# A minibinder for a Pseudomonas aeruginosa TIR domain-containing protein

Target sequence, possibly a single domain of the protein: MGFIDKADFEEVERKGDAAIKKWINDQLHGTSVTVVLVGATTDKSKWVKYEIEQSIERGNGILTIDISKIADLNGATTACCSLRVPGAPHYLWNKQDGRVNLGKWVEAAAKAAGKS

Starting binder, 76 residues: MTVFSVRLSLPGEYRGIRFRIVAYAEFEDESASAAERRAVLAEVRRGYRADLRQLISTGPRFDRKSLRRALARRAR

In silico complex, binder last:
Amino acid sequence: MGFIDKADFEEVERKGDAAIKKWINDQLHGTSVTVVLVGATTDKSKWVKYEIEQSIERGNGILTIDISKIADLNGATTACCSLRVPGAPHYLWNKQDGRVNLGKWVEAAAKAAGKS
Amino acid sequence: MTVFSVRLSLPGEYRGIRFRIVAYAEFEDESASAAERRAVLAEVRRGYRADLRQLISTGPRFDRKSLRRALARRAR
């Protein structure tokens, strides 16, 4: 699996729900941890819940990261939605220095899921 | 009110642990016809993907306000 999606979500979306599910599961293949970035509207997507469910089913470690406090080009931020995964850690990208700590957070999630 | 969604992801690896970072967002576009909305959605998704790749190195710019600026260029 490369660093770039091979098709846009929009193009797969036009092919129907089964194609979207396959696309998500293909991208989860071979992974041990799913990192969910949480902003203002993340909880409104039906597909985020599906991806979380599939991550749990395959035994992946899971964590959420609040990215709502990363400033846009005008210096503005947003509020984070309430999306959380029960039993999974939730981190703050800015306040907890995600650039330095992302690897450690991933490692902790993998260990919790028995994947390290 | 028309709502469109964006999903972007990046693969990653840390000490042999393969992981995937995913971001979902929903946006409202009240002003566009169906064809116009599809074109704007494609442009927003390309911009959002670029911002997600910057997340690890420079910080993200894919909050609602950054995406609304991409839409504003489209709607002028």
């Amino acid at each position: 699996m490369g660093f770039i999606d091979k098709a846009d979500f929009e193009e797969v979306e036009r092919k129907g729900d089964a194609a979207i599910k396959k696309w998500i599961n293909d991208q989860l293949h071979g992974t041990s941890v799913t990192v969910v970035l949480v902003g203002a509207t993340t909880d409104k997507s039906k597909w985020v819940k599906y991806e979380i469910e599939q991550s749990i089913e395959r035994g992946n470690g899971i964590l959420t990261i609040d990215i709502s406090k990363i400033a846009d080009l005008n210096g503005a931020t947003t509020a984070c939605c309430s999306l959380r995964v029960p039993g999974a850690p939730h981190y703050l990208w800015n306040k907890q220095d995600g650039r330095v700590n992302l690897g450690k957070w991933v490692e902790a999630a993998a260990k919790a899921a028995g994947k390290s | 009110m028309t709502v469109f969604s964006v999903r972007l992801s990046l693969p990653g690896e840390y000490r042999g642990i393969r992981f995937r970072i995913v971001a979902y967002a929903e946006f409202e576009d009240e002003s566009a016809s169906a064809a116009e909305r599809r074109a704007v959605l494609a442009e927003v998704r390309r911009g959002y993907r670029a911002d997600l790749r910057q997340l690890i190195s420079t910080g993200p710019r894919f909050d609602r306000k950054s995406l609304r600026r991409a839409l504003a260029r489209r709607a002028r």

The site centred on an exposed target strand, V33 to L37, which paired with the binder's second strand. Target Q27, W47 and E51 lay on one side, with L102, V106 and E107 on the other, while the binder's first helix and following loop reached toward target I67, I70 and W93. All structures and binding outcomes here were computed, not measured.

## The binder's strands and their flanks

The first candidate, I21V, left predicted binding essentially unchanged. The binder settled a little differently, but valine lay against target V35 and L37 just as isoleucine had, suggesting that the extra carbon was dispensable. The starting binder remained the best design so far.

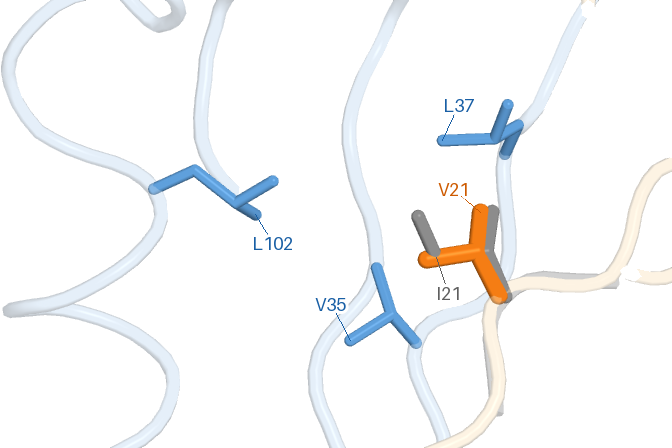
I21V beside target V35, L37 and L102, with the old side chain gray, the new one orange and target residues blue. These views use one predicted model apiece and draw its polar contacts as dashes; a bond that most other predictions lack is treated as absent in the text.

With Y14P + R53E + I56A + K65R, predicted binding was far weaker. No reliable placement of the binder emerged. Binder Y14 had rested on target G103 and E107, whereas the other positions had little or no contact. Proline both removes that ring and suits a strand poorly, making it a plausible but unproven culprit.

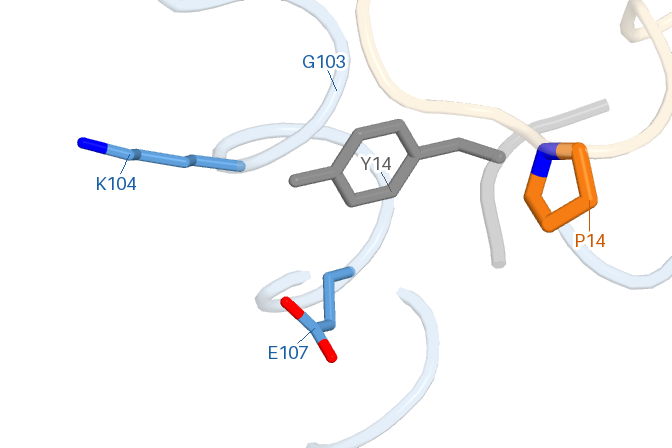
Y14P, overlaid on the earlier design's pose, near target G103, K104 and E107.

R7L + R18Q + Y24L made no real difference to predicted binding and was not kept. Binder position 7 traded a salt bridge to target E51 and a hydrogen bond to Q27 for hydrophobic contact with W23, I24 and W47. Binder Q18 retained backbone pairing with target S32, while L24 kept only S45 of the tyrosine's partners. New packing in the shifted complex may have offset the losses.

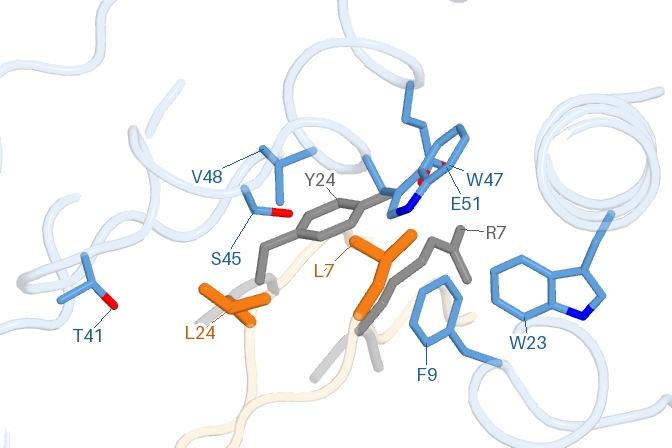
R7L and Y24L among target F9, W23, W47, V48 and E51.

Predicted binding also held level with S57R + P60V, which was set aside. As the binder moved, its position 60 left target I70 and only grazed G103, and the new arginine brushed target R99. Neither side chain found a substantial partner.

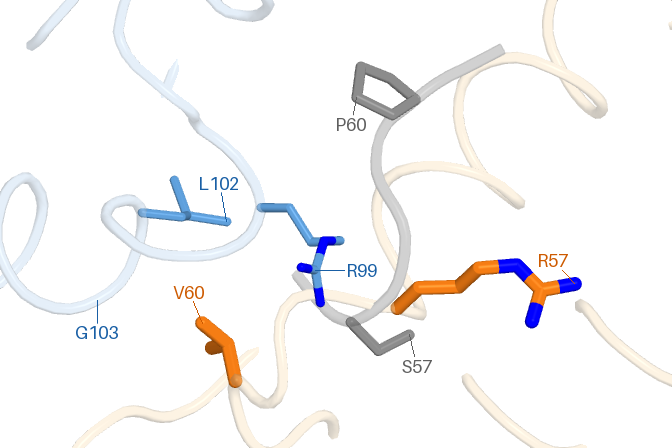
P60V and S57R near target R99, L102 and G103, with the old binder overlaid on the new pose.

R7K + F19W + F62I was predicted to bind much more weakly, and the complex could not be modelled with confidence. Binder F19 had nestled among target V33, L102 and V106, where tryptophan may have been too large. The contacts of binder R7, and of F62 with target I67, were also at stake.

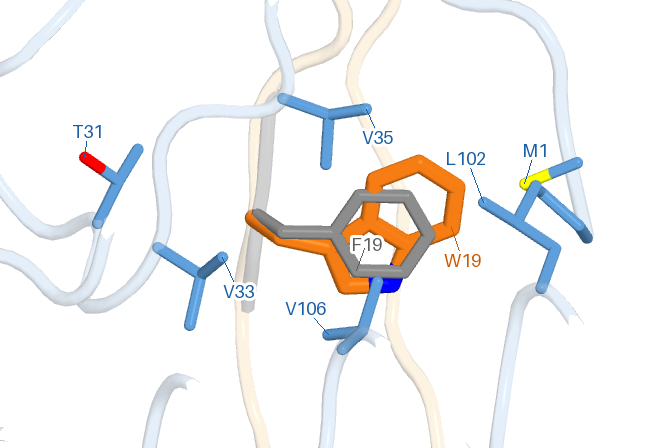
F19W amid target V33, V35, L102 and V106.

## The strand pairing and the neighbouring helix

For I21V + E26R + L41R + D51A, predicted binding was stronger, and this candidate became the best design so far. Binder R41 formed a salt bridge with target E10, an acid that leucine had merely leaned against. Binder A51 reached target I67, which the aspartate had not, and Y48 joined it as the binder shifted. Binder positions 21 and 26 kept their partners. Better charge matching and a closer helix could explain the gain, though no single substitution could be credited.

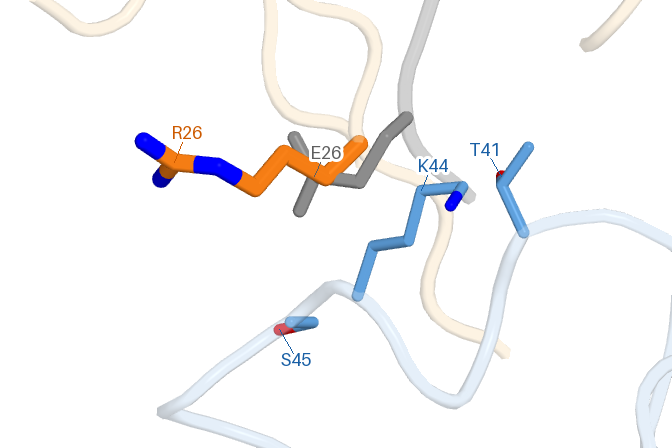
E26R beside target T41, K44 and S45.

R7K + R20I + P60D was expected to hurt. Binder K7 touched target W23 but lost the arginine's links to F9, Q27 and E51. Binder I20 preserved the strand pairing, yet gave up target Q27 for T31 and T34. Binder P60 had by now been lying on target L102 and G103, and aspartate, a poor match for that nonpolar surface, made no lasting contact.

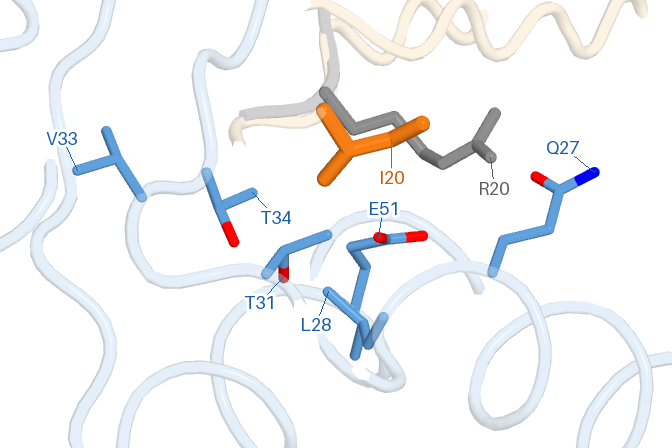
R20I near target Q27, T31, V33 and T34.

V22I + L55E also weakened predicted binding. Binder I22 kept its backbone bonds and added target T34, but E55 lost the leucine's contact with target W93. The binder shifted, and its R41 parted from target E10. Placing a charge beside the tryptophan ring may have been costly, although the bulkier strand residue could have contributed.

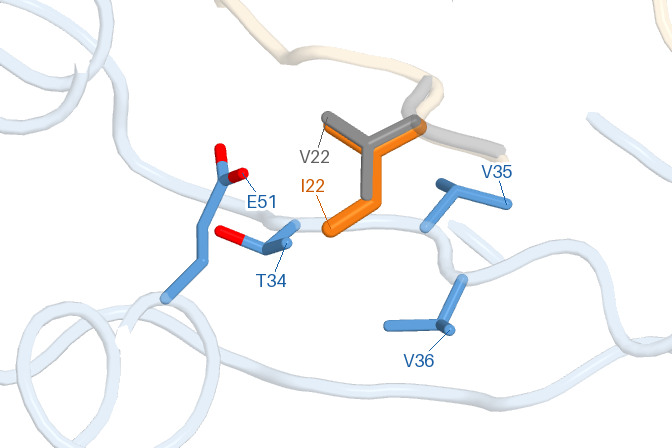
V22I against target T34, V35, V36 and E51.

The candidate I17M + Y24I + Q54F was predicted to bind far more weakly. Binder I24 still touched target W47 and V48 but lacked the tyrosine's hydrogen bonds to T42, W47 and E51. Binder F54 gained target R99 while losing a hydrogen bond to W93, and M17 extended to target S116. The added packing apparently did not repay the lost polar bonds.

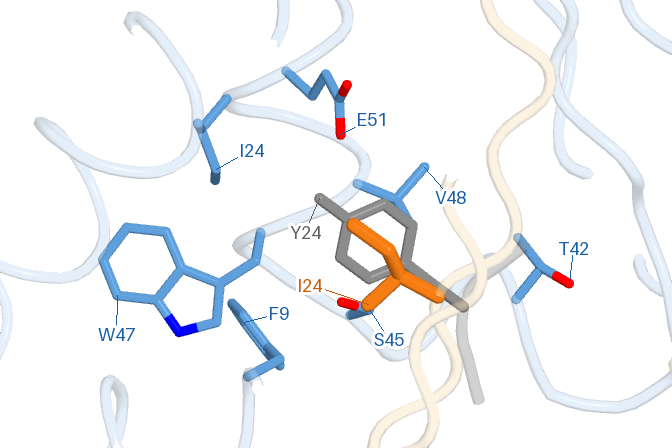
Y24I among target T42, S45, W47, V48 and E51.

Predicted binding fell with S9N + Q54V. Binder position 9 stayed marginal, but V54 gave up target I70 and the hydrogen bond to W93, while touching R99. As with phenylalanine, this hinted that glutamine's amide was useful, although neither replacement was tried alone.

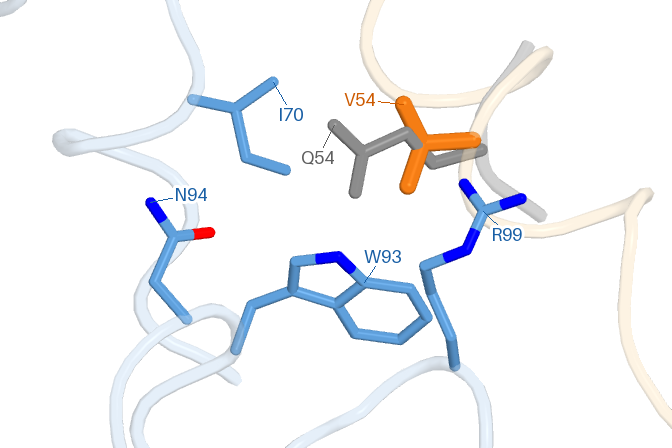
Q54V near target I70, W93, N94 and R99.

V21T on its own was expected to hurt. Threonine has nearly the shape of valine and met the same target residues, V35 and L37. The likely cost was burying a hydroxyl against nonpolar side chains, a patch that had accepted isoleucine and valine equally.

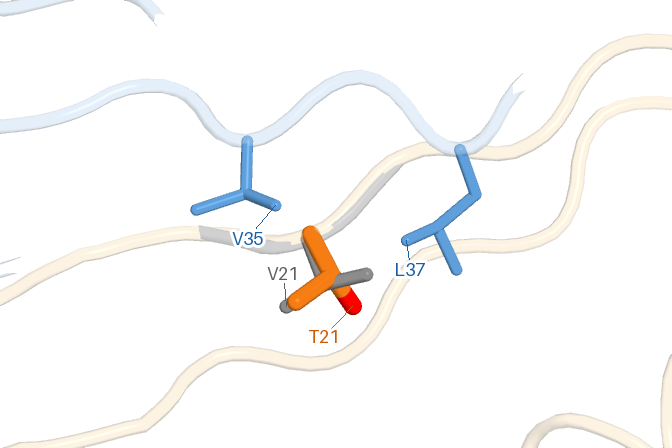
V21T against target V35 and L37.

## The loop by target L102 and the far end of the strand

With T58Q, predicted binding was weaker. Binder T58 had tucked against target W93, R99 and L102, whereas glutamine only skimmed R99 and V100. The longer side chain probably did not fit this recess.

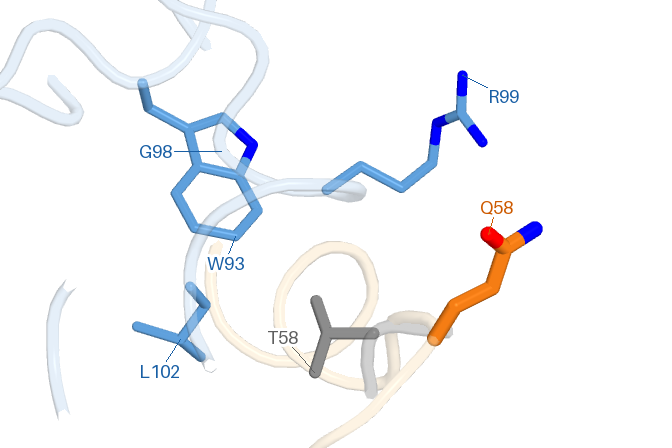
T58Q near target W93, G98, R99 and L102.

Y24Q + A51L + S57N + P60W brought a large drop in predicted binding. Binder Q24 touched only target F9, abandoning the tyrosine's whole network. Binder L51 added target L37 and I70, while N57 and W60 kept their predecessors' partners. Losing the tyrosine was a likely cause, but leucine had been tolerated there in another combination, so crowding by the larger residues may also have mattered.

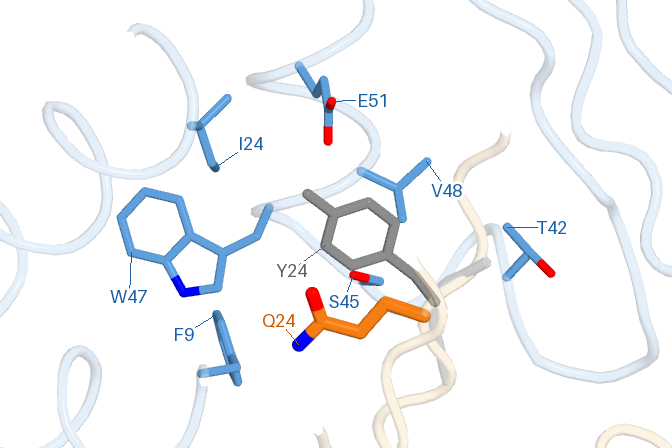
Y24Q among target F9, S45, W47, V48 and E51.

P60V alone was predicted to bind more tightly and became the best design so far. Valine stayed on target L102 but left G103, and binder A51 lost target I67, so the contacts did not explain the gain. Paired with S57R on the starting binder, the same substitution had been neutral, suggesting that its value depended on context.

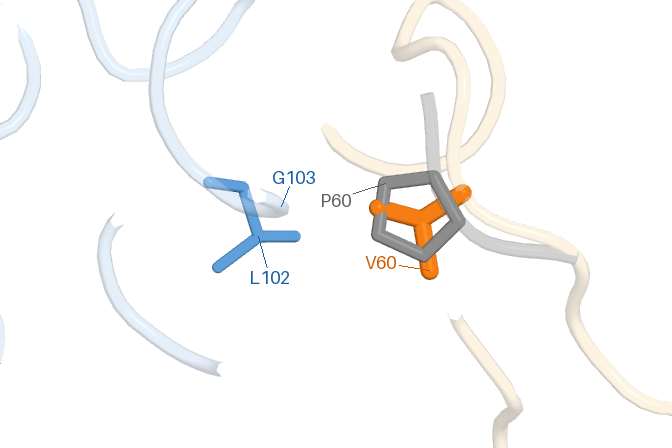
P60V beside target L102 and G103.

A25G + R26E + Y48F + V60P was expected to hurt. It undid the valine just gained and removed a salt bridge that binder R26 had by then formed with target E13. Binder F48 held target I67 more loosely than tyrosine had. Binder G25 changed no contact, though glycine generally destabilizes a strand.

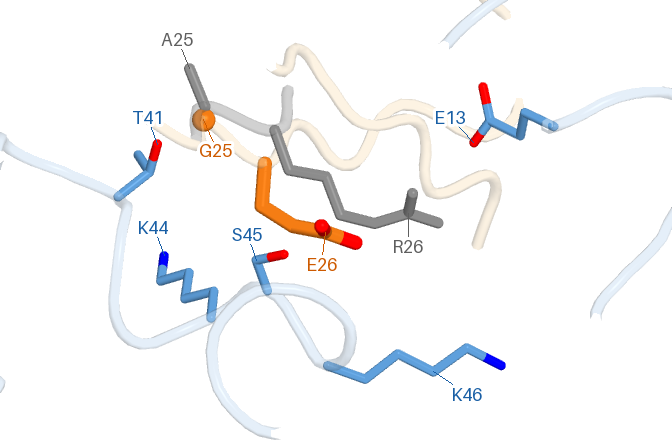
R26E and A25G near target E13, T41, K44 and S45.

S57R + T58S + R74L strengthened predicted binding and took over as the best design so far. Binder R57 lay along target R99 despite their like charges, replacing the serine's hydrogen bond. Binder S58 kept target R99 but let go of W93 and L102, and position 74 remained off the interface. These contacts offered no clear reason for the gain, but suggested that glutamine's trouble at 58 had been its size more than the lost packing.

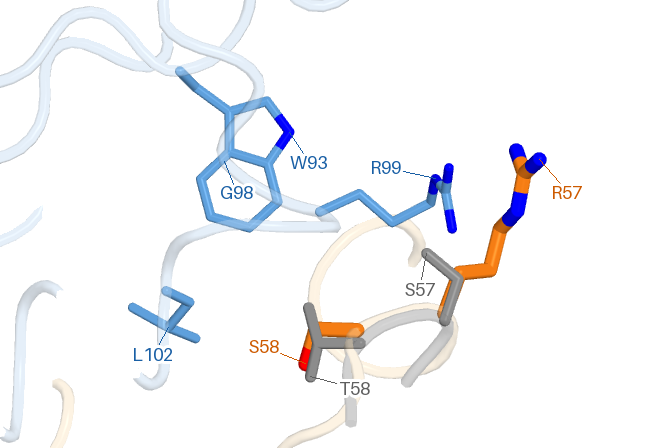
T58S and S57R near target W93, G98, R99 and L102.

## The outer strand and the edges of the interface

F4V + S66A was expected to help, and was carried forward as the best design so far. Binder V4 only brushed target E10, but neighbouring S5 gained a backbone hydrogen bond to it, and R18 paired with target V33. Binder position 66 had no target partner. Valine suits strands and alanine suits helices, so the benefit may have come through the binder's own fold.

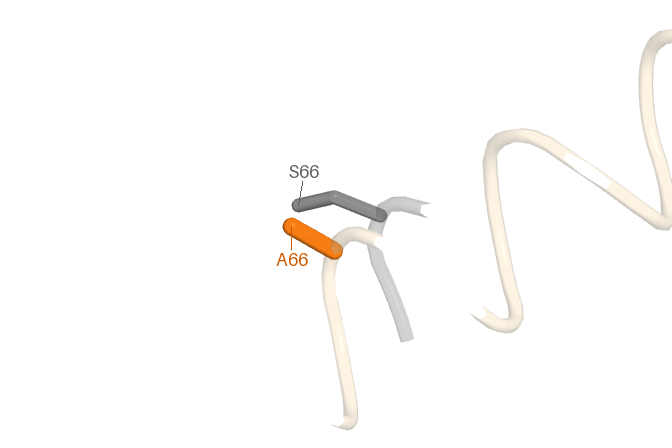
S66A, with no target residue close enough to be drawn.

With V60I, the binder was predicted to bind more weakly. Isoleucine still met target L102, but the newly gained backbone bonds at binder S5 and R18 disappeared. Even one extra carbon may have been enough to unsettle the fit.

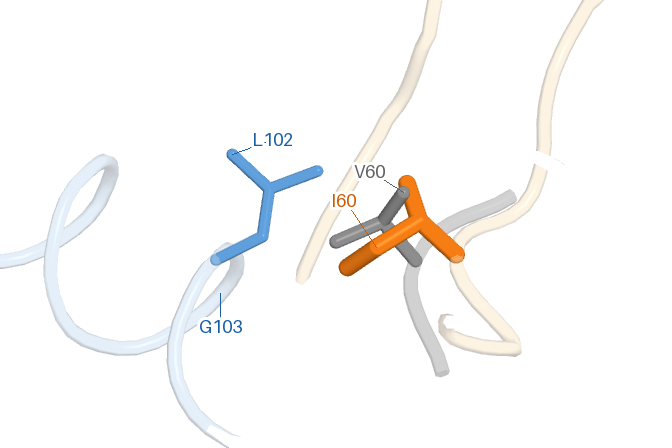
V60I beside target L102 and G103.

Predicted binding was far weaker for R15Q + F19N + R20T, and the binder adopted a different orientation. Binder Q15 lost the salt bridge to target E107, and N19 lost the hydrophobic contact with V33 and V106. Binder T20 no longer held target Q27 or paired with V33 and V35. Stripping these neighbouring anchors together probably undid the strand pairing.

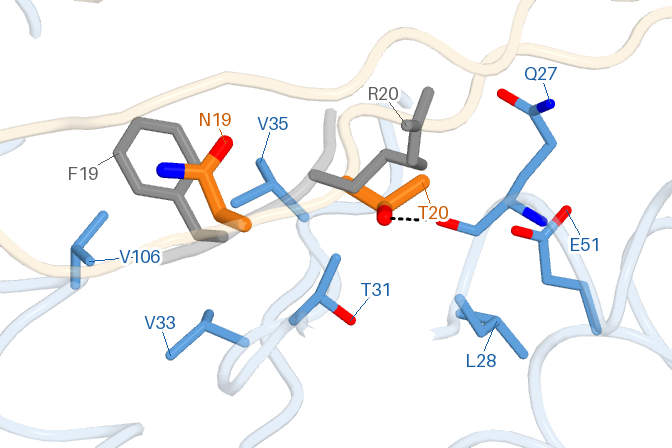
R20T and F19N near target Q27, V33, V35, E51 and V106.

## What the target wants

The best design overall was the candidate that added F4V + S66A, with a confidently modelled interface and far stronger predicted binding than the start. It also carried I21V, E26R, L41R, D51A, S57R, T58S, P60V and R74L.

Its sequence: MTVVSVRLSLPGEYRGIRFRVVAYARFEDESASAAERRAVRAEVRRGYRAALRQLIRSGVRFDRKALRRALARLAR

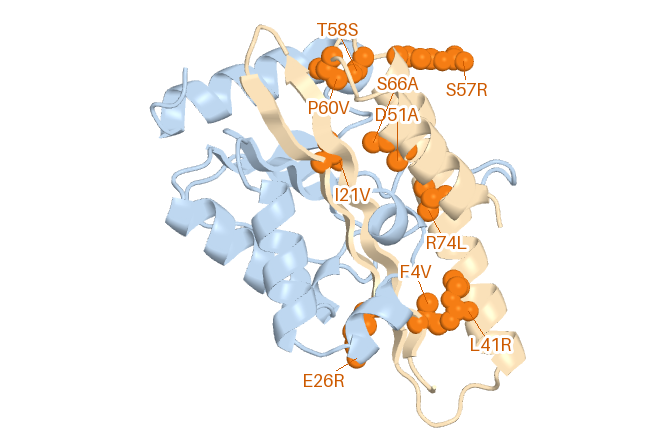
The final complex, with the target pale blue, the binder pale orange and side chains that differ from the start as orange spheres.

The predictions favored a binder strand, residues 18 to 22, paired with target S32 to L37. Binder position 21 needed a nonpolar side chain, valine or isoleucine, and position 60 did best with valine against target L102. Position 58 suited a small residue such as serine or threonine.

Evidence from combined substitutions was less certain. It favored keeping binder Y14, F19 and L55 on their packing surfaces, and R20, Y24 and Q54 for their reach and hydrogen bonds. Arginines at binder 15, 26 and 41 complemented target E107, E13 and E10, and a small, uncharged residue at 51 suited target I67.

The predictions argued most directly against a hydroxyl at binder position 21 and extra length at 58 or 60. More tentatively, they disfavored proline or glycine in the strands, acids facing target W93 or L102, and either a larger or a polar residue in place of binder F19.